Engineer: The target is a DinB-like domain-containing protein from Bacillales.

Target sequence: MSEQKRKILEHYEQSIAWASGLRVLTEEQWRTPIAEGKWTIAEIIGHLHPWDEFVVSQRLPYLFKNAPLPKGPNAEDINQQAAAISRKRTKEDTISEFVAGRRKLITAIEQLEDELWTQTFRIGQTELSLFSYFSSLAEHDEHHFGQIRQICHARS

Starting minibinder: MSESSSDIRRLFRELKREIWKEDGGATREELEEVFEEFIERNGDLTPDQVRELRDFFEFLMEMYPQ

Computed backbone of the complex, before any changes:
Amino acid sequence: MSEQKRKILEHYEQSIAWASGLRVLTEEQWRTPIAEGKWTIAEIIGHLHPWDEFVVSQRLPYLFKNAPLPKGPNAEDINQQAAAISRKRTKEDTISEFVAGRRKLITAIEQLEDELWTQTFRIGQTELSLFSYFSSLAEHDEHHFGQIRQICHARS
Amino acid sequence: MSESSSDIRRLFRELKREIWKEDGGATREELEEVFEEFIERNGDLTPDQVRELRDFFEFLMEMYPQ
């Protein structure tokens, strides 16, 4: 397994463990907006799930094909729908769905052949490797995890 | 790639930080305003740097529209 692949898998495994730990939050904390007028912890975690599904189903199978990538969904619609779903679901169901979906993503990454990690592909005008692509997705995760940590720390 | 590659990377990090600061359900239109304000605030930008930043902004919108 390439060193790059191992680093990416390490992030996703750690994110599962971290998100599982959010089960200890009270319902009040879980439904606390990260700032006035912004999403709650529930909405933030909830919205990550459909994008993990998008990566598994609509990105990874097509990145190295000799054909255009499938067009992505309307992001506002996906995010609004995911946020609305998270407001109706329990904390446990939201976290369990995230964990299960991310395990599918880990499996999909594990199945990527090692030689692909030396190749490049394009998304729009940007040329990427698998490592730079997943590193960017990991940075997005860490951004949101940081938002959540800040409000959990401030309430401790 | 120009000798100012390190400068453009700093600008990319700063732009990403600004875009993500507004994260939490921001619309595409709101993020466009953040981009325009970022360009204005960084008045020393060359036309090539503005183009590269626009390309990076579009990349962020395609990677994880938030």

Analyst: Every structure and outcome here is computed rather than measured, so treat effects on binding as plausible estimates.

Engineer: What happens with the binder mutations G25I, P65A and Q66Y?

Analyst: Pro65 rests on target Trp51, Gly25 grazes target Trp39, and Gln66 lies loosely by target His140 and its neighbours. The mutant comes out about level in silico, so the starting design remains the baseline. Its placement on the target is uncertain, leaving no contacts to interpret.

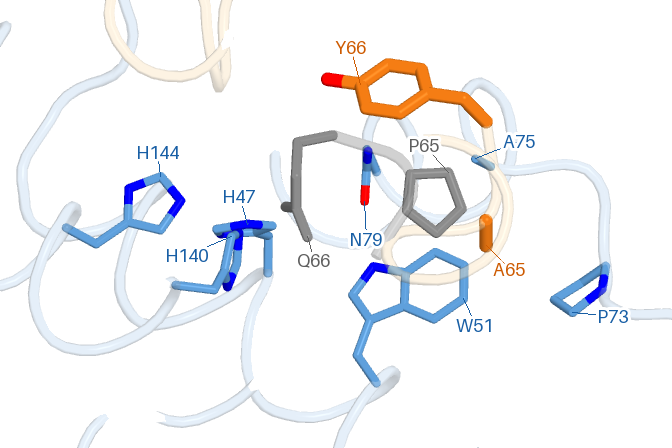
P65A and Q66Y overlaid on the baseline pose near target Trp51, Asn79 and His140, with old side chains gray, new ones orange and target residues blue. Each close-up shows one of several predicted models, with close polar atoms joined by dashes; some don't hold up in repeat predictions, and the text doesn't count them.

Engineer: What about D23S, Y64F and P65G?

Analyst: Asp23 skims target His143, Tyr64 hydrogen-bonds to the backbone of target Ser136, and Pro65 meets target Trp51. This mutant outperforms in silico and becomes the baseline. Ser23 hydrogen-bonds to target His143. Phe64 keeps the ring's packing against target Ser136, Leu137 and His140, its backbone bonds to target Asn79, and binder Gln66 reaches target Trp39. Glycine may let the tail settle, though no mutation is isolated.

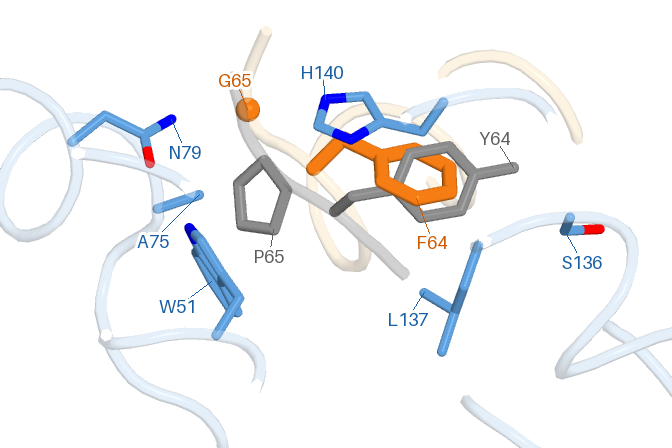
Y64F and P65G beside target Trp51, Asn79, Leu137 and His140.

Engineer: How do G25E, D55S and E62D fare?

Analyst: Asp55 sits against target Gln125, while Gly25 and Glu62 only brush the target, near its Trp39 and Ile123 respectively. In silico the mutant underperforms heavily and is dropped. No reliable pose emerges, so the cause stays open.

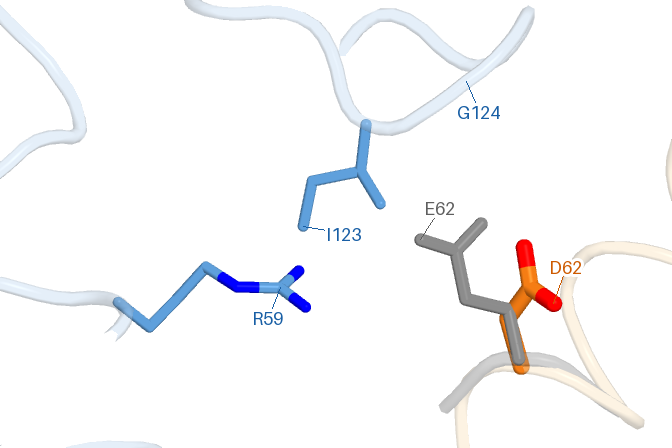
E62D overlaid on the baseline pose near target Arg59, Ile123 and Gly124.

Engineer: And A26L, R28Y and G65W?

Analyst: The original residues make glancing contacts: Ala26 with target Lys38, Arg28 with target Glu76, and Gly65 with target Ala75 and Asn79. The combination underperforms in silico, and the baseline stands. Its position is too uncertain to show which substitution is responsible.

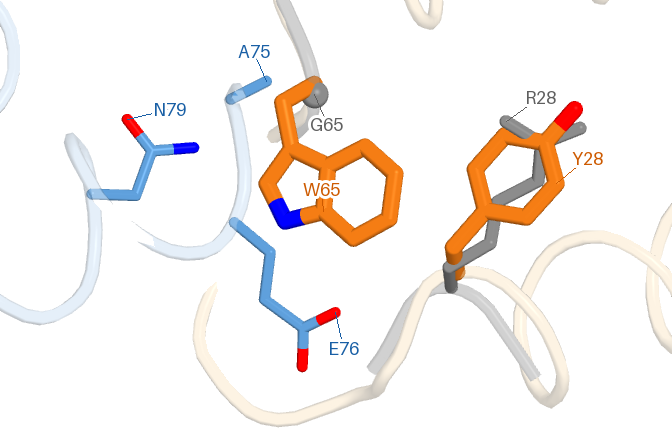
G65W and R28Y with target Ala75, Glu76 and Asn79.

Engineer: What comes of K16H, E22R and Q66L?

Analyst: Lys16 forms a salt bridge with target Glu139, Glu22 forms one with target Lys38, and Gln66 leans on target Trp39. The mutant underperforms by a wide margin in silico and is set aside. Arg22 might repel the target's lysine, but without a dependable pose that is conjecture.

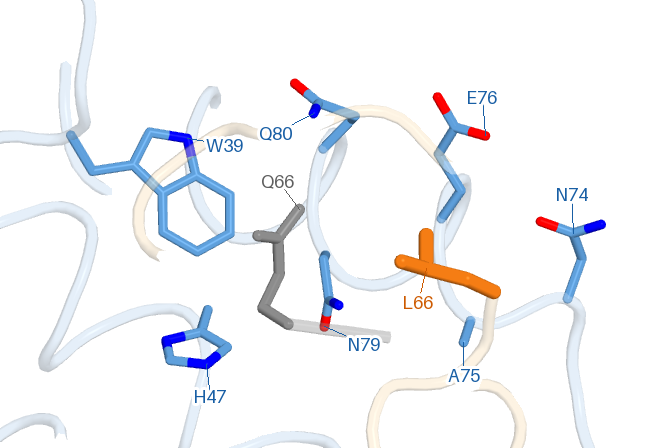
Q66L overlaid on the baseline pose near target Trp39, His47 and Asn79.

Engineer: Suppose Q66L comes with M63L instead?

Analyst: Besides Gln66 at target Trp39, this alters Met63, which nestles among target Ile123, Tyr133 and Leu137. The pair underperforms in silico and is not kept. There is no trustworthy placement. Branched leucine may fit that hydrophobic patch less well than flexible methionine, or the tail mutation may be responsible.

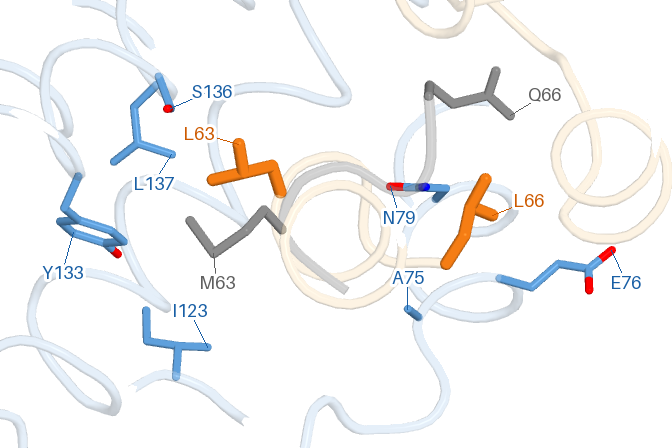
M63L and Q66L with target Asn79, Ile123, Tyr133 and Leu137.

Engineer: What do E22A and F59D do?

Analyst: Glu22 pairs with target Lys38, and Phe59 lies across target Thr126 and Leu128. Together the mutations outperform the baseline in silico, and both carry forward. Asp59 hydrogen-bonds to the backbone of target Gln125 and Thr126, and to that threonine's side chain. Ala22 loses the salt bridge but keeps its backbone bond to target Lys38. Binder Glu62 gains a salt bridge with target Arg59, while Met63 leaves target Leu137. A short carboxylate plausibly suits the hydrogen-bond donors where this target loop joins a strand, though E22A may contribute.

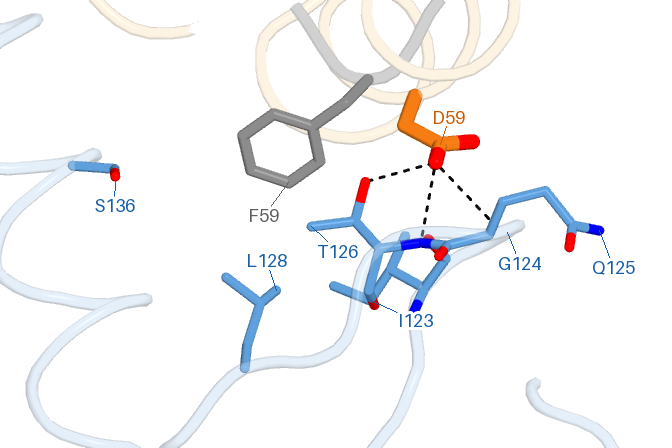
F59D beside target Gly124, Gln125, Thr126 and Leu128.

Engineer: How about G25Y and R28W?

Analyst: Gly25 hardly reaches target Trp39, and Arg28 hardly reaches target Glu76. This mutant underperforms sharply in silico and is discarded. Tyr25 presses against target Lys38 and Trp28 against target Glu76, but binder residues 22 to 24 lose their backbone hydrogen bonds to target Lys38, Trp39 and Gln147. The added bulk probably displaces that stretch, costing more than the new packing returns.

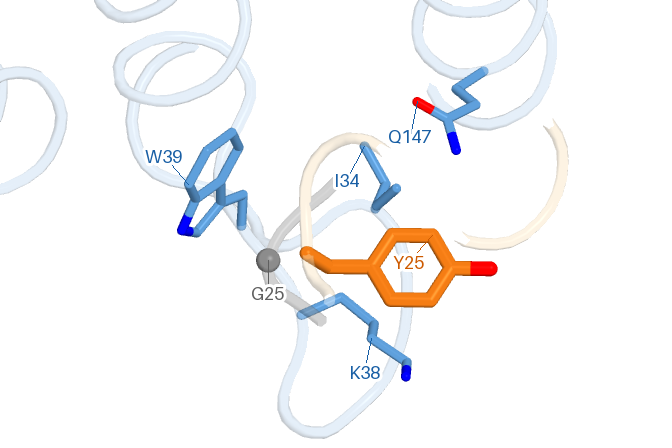
G25Y near target Ile34, Lys38, Trp39 and Gln147.

Engineer: What is the prediction for W20H, K21S and S23E?

Analyst: Trp20 covers target Glu139, His140 and His143, Lys21 grazes that last histidine, and the Ser23 backbone bonds to target Gln147. In silico the trio underperforms severely, so the baseline holds. No clear pose results, though a more polar residue at binder position 20 may cover the patch poorly.

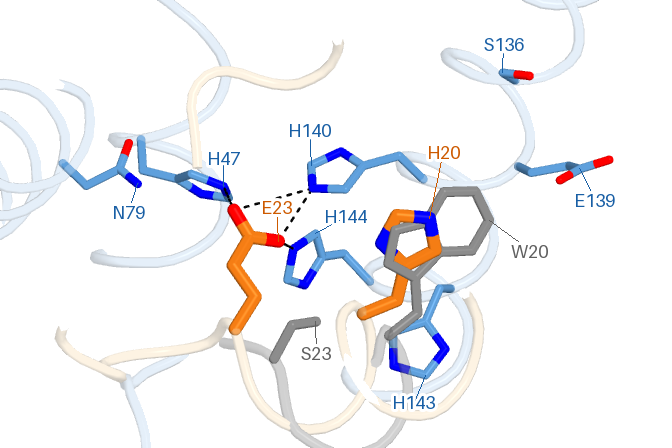
W20H and S23E with target Glu139, His140, His143 and His144.

Engineer: And for R17Q, W20L and L31F?

Analyst: Trp20 occupies that same patch, while Arg17 and Leu31 have no consistent target contact. The mutant outperforms in silico and takes over as baseline. Leu20 preserves the tryptophan's contacts, including a backbone bond to target His143, and Gln17 adds a hydrogen bond to target Glu139. Phe31 stays off the interface. A smaller hydrophobic side chain apparently suffices at position 20.

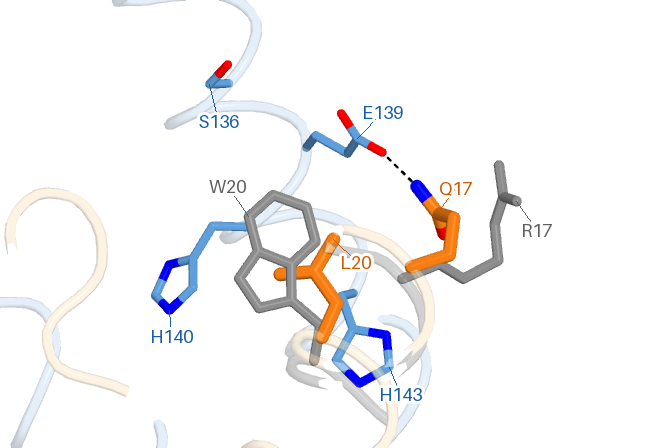
W20L and R17Q beside target Glu139, His140 and His143.

Engineer: Where do L20Q, K21Q and D59Y lead?

Analyst: Leu20 and Lys21 both lean on target His143, and Asp59 hydrogen-bonds to target Gln125 and Thr126. The result greatly underperforms in silico and is dropped. Gln20 retains target His143 but loses target Glu139 and His140, and the Gln21 backbone bonds to target Lys38. Tyr59 bonds to target Ser136 and touches target Thr126 and Leu128, giving up the aspartate's network. Losses at either 20 or 59 could explain the decline.

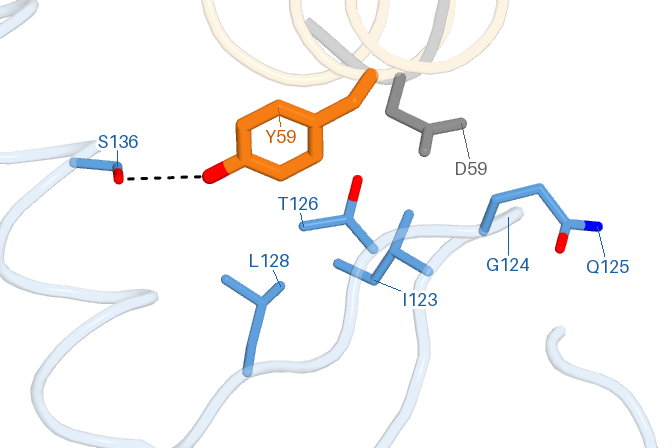
D59Y among target Gln125, Thr126, Leu128 and Ser136.

Engineer: What about K21L, S23G and F64Y?

Analyst: Lys21 contacts target His143, Ser23 bonds through its backbone to target Gln147, and Phe64 rests on target Ser136 and His140. This one underperforms in silico, leaving the baseline in place. Those contacts persist, and Gly23 and Tyr64 add hydrogen bonds to target Lys38 and Ser136 respectively. However, binder Lys16 loses its bond to that serine, and Gln66 lets go of target Trp39 and His140, which may outweigh the gains.

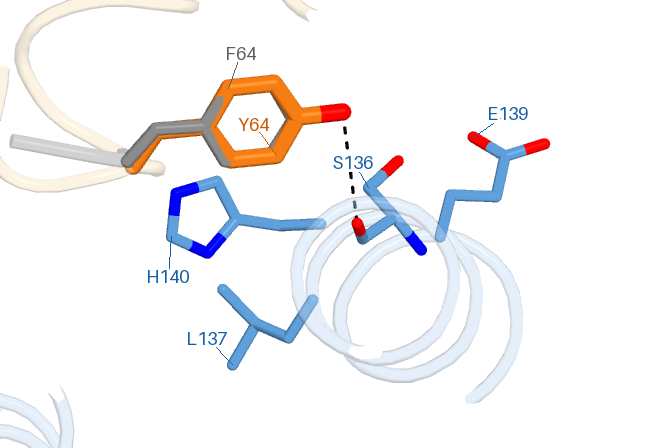
F64Y beside target Ser136, Leu137, Glu139 and His140.

Engineer: How does G65W do alongside Q66T?

Analyst: The Gly65 backbone bonds to target Asn79, while Gln66 touches target Trp39 and makes backbone bonds to target His140 and His144. It is roughly a tie in silico, so neither mutation is kept. Trp65 spreads over target Trp51, Phe54, Pro73 and Ala75, but Thr66 makes only faint contact. The new hydrophobic packing and the loosened terminus may cancel out.

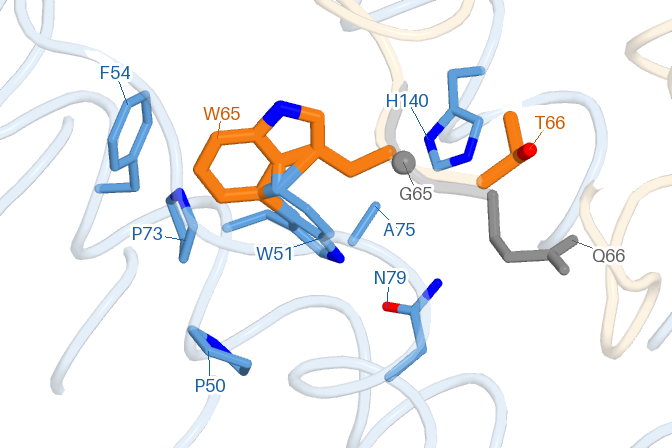
G65W and Q66T with target Trp51, Phe54, Pro73 and His140.

Engineer: And K16F with Q66N?

Analyst: Lys16 hydrogen-bonds to target Ser136 and pairs with target Glu139, and Gln66 holds the tail against target Trp39, His140 and His144. In silico the mutant outperforms the baseline and replaces it. Phe16 lies against the same serine and glutamate, binder Arg13 takes over the salt bridge, and Asn66 keeps those tail contacts. The helix may benefit from adding packing while retaining a charge pair, though the mutations are not tested separately.

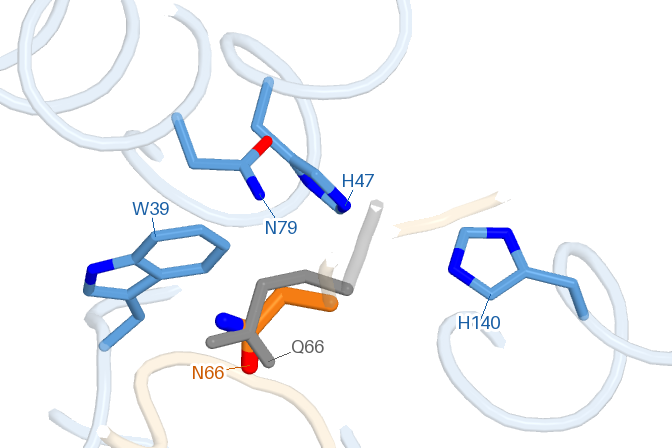
Q66N near target Trp39, His47, Asn79 and His140.

Engineer: What follows from F16Y, E62D and G65N?

Analyst: Phe16 sits on target Ser136 and Glu139, Glu62 skims target Trp51 and Arg59, and Gly65 skims target Ala75 and Asn79. These mutations underperform in silico and are left behind. Tyr16 bonds to the backbone of target Ser136, the Asn65 backbone bonds to target Asn79, and Asp62 has no stable contact. Binder Arg13 loses its salt bridge and Phe64 leaves target Ser136, suggesting that the added hydroxyl may disturb its neighbours.

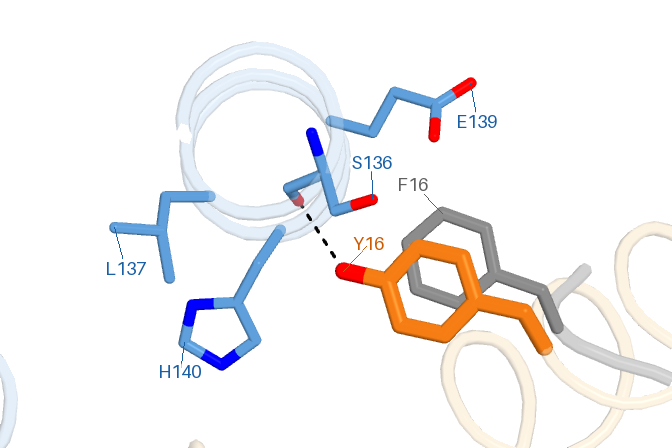
F16Y beside target Ser136, Leu137, Glu139 and His140.

Engineer: How do F16M, R28N and R51Q compare?

Analyst: Phe16 covers target Ser136 and Glu139, Arg28 brushes target Glu76, and binder Arg51 has no lasting contact. The mutant about matches the baseline in silico and is not adopted. Met16 covers the same residues, hinting that a ring is optional there. Asn28 hydrogen-bonds to target Glu76, perhaps offset by Phe64 losing target Ser136 and Leu137.

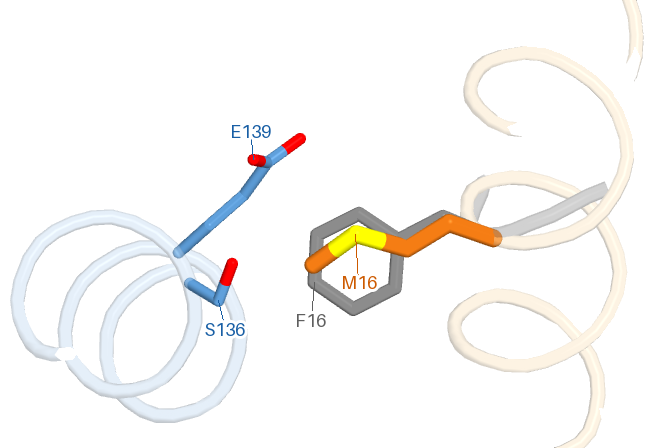
F16M with target Ser136 and Glu139.

Engineer: What happens with F12K, I19V and K21R?

Analyst: Phe12 and Ile19 make no regular target contact, and Lys21 only grazes target Lys38, His143 and Gln147. The mutant outperforms in silico and becomes the baseline. Lys12 and Val19 remain off the interface, and Arg21 just skims target His143 and Gln147, so the contacts do not explain the gain.

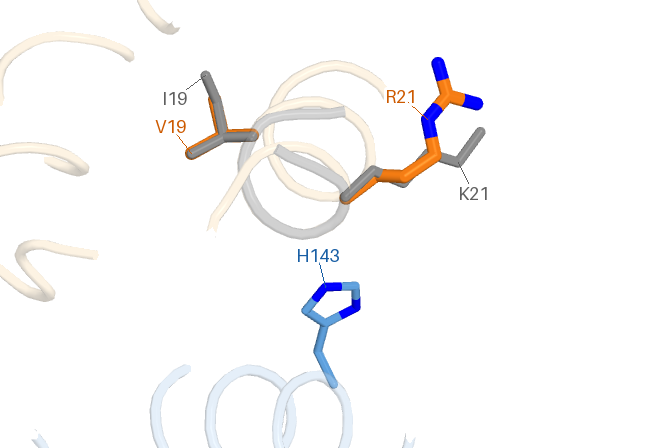
K21R and I19V with target His143.

Engineer: Which design is best overall?

Analyst: That baseline, which far outperforms the start in silico and has a confidently predicted interface. It carries F12K, K16F, R17Q, I19V, W20L, K21R, E22A, D23S, L31F, F59D, Y64F, P65G and Q66N.

Final sequence: MSESSSDIRRLKRELFQEVLRASGGATREEFEEVFEEFIERNGDLTPDQVRELRDFFEDLMEMFGN

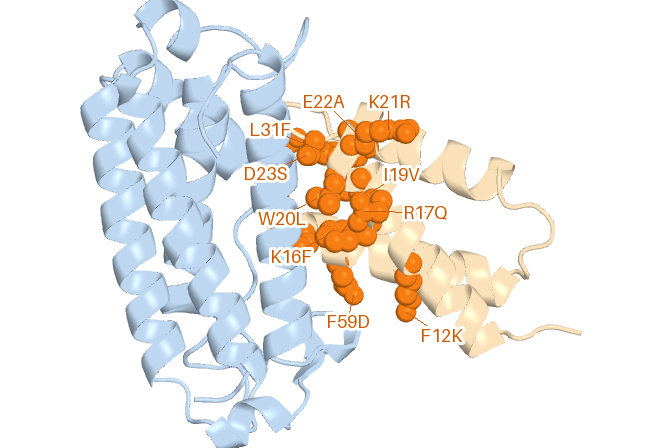
The final complex, with the target pale blue, the binder pale orange and side chains that differ from the start as orange spheres.

Engineer: So what does this target want from a binder?

Analyst: On the binder's first helix, the predictions favor nonpolar side chains at 16 and 20 against target Ser136, Glu139, His140 and His143, with Arg13 and Gln17 as polar partners for the glutamate. They favor small residues at binder positions 22 to 25, a stretch whose backbone bonds to target Lys38, Trp39 and Gln147.

On the third helix, they favor a short hydrogen-bond acceptor, Asp59, facing target Gln125 and Thr126, flexible Met63 against target Ile123 and Tyr133, and aromatic Phe64 against target Ser136, Leu137 and His140. The preferred tail has Gly65, then an amide side chain resting on target Trp39.

Because the mutations come in groups, the warnings are tentative. The predictions lean against polar residues at binder position 20, tyrosine at 16, 59 or 64, leucine at 66, and large aromatics at 25 and 28 together. Added contacts seem to help little when they displace the existing backbone hydrogen bonds.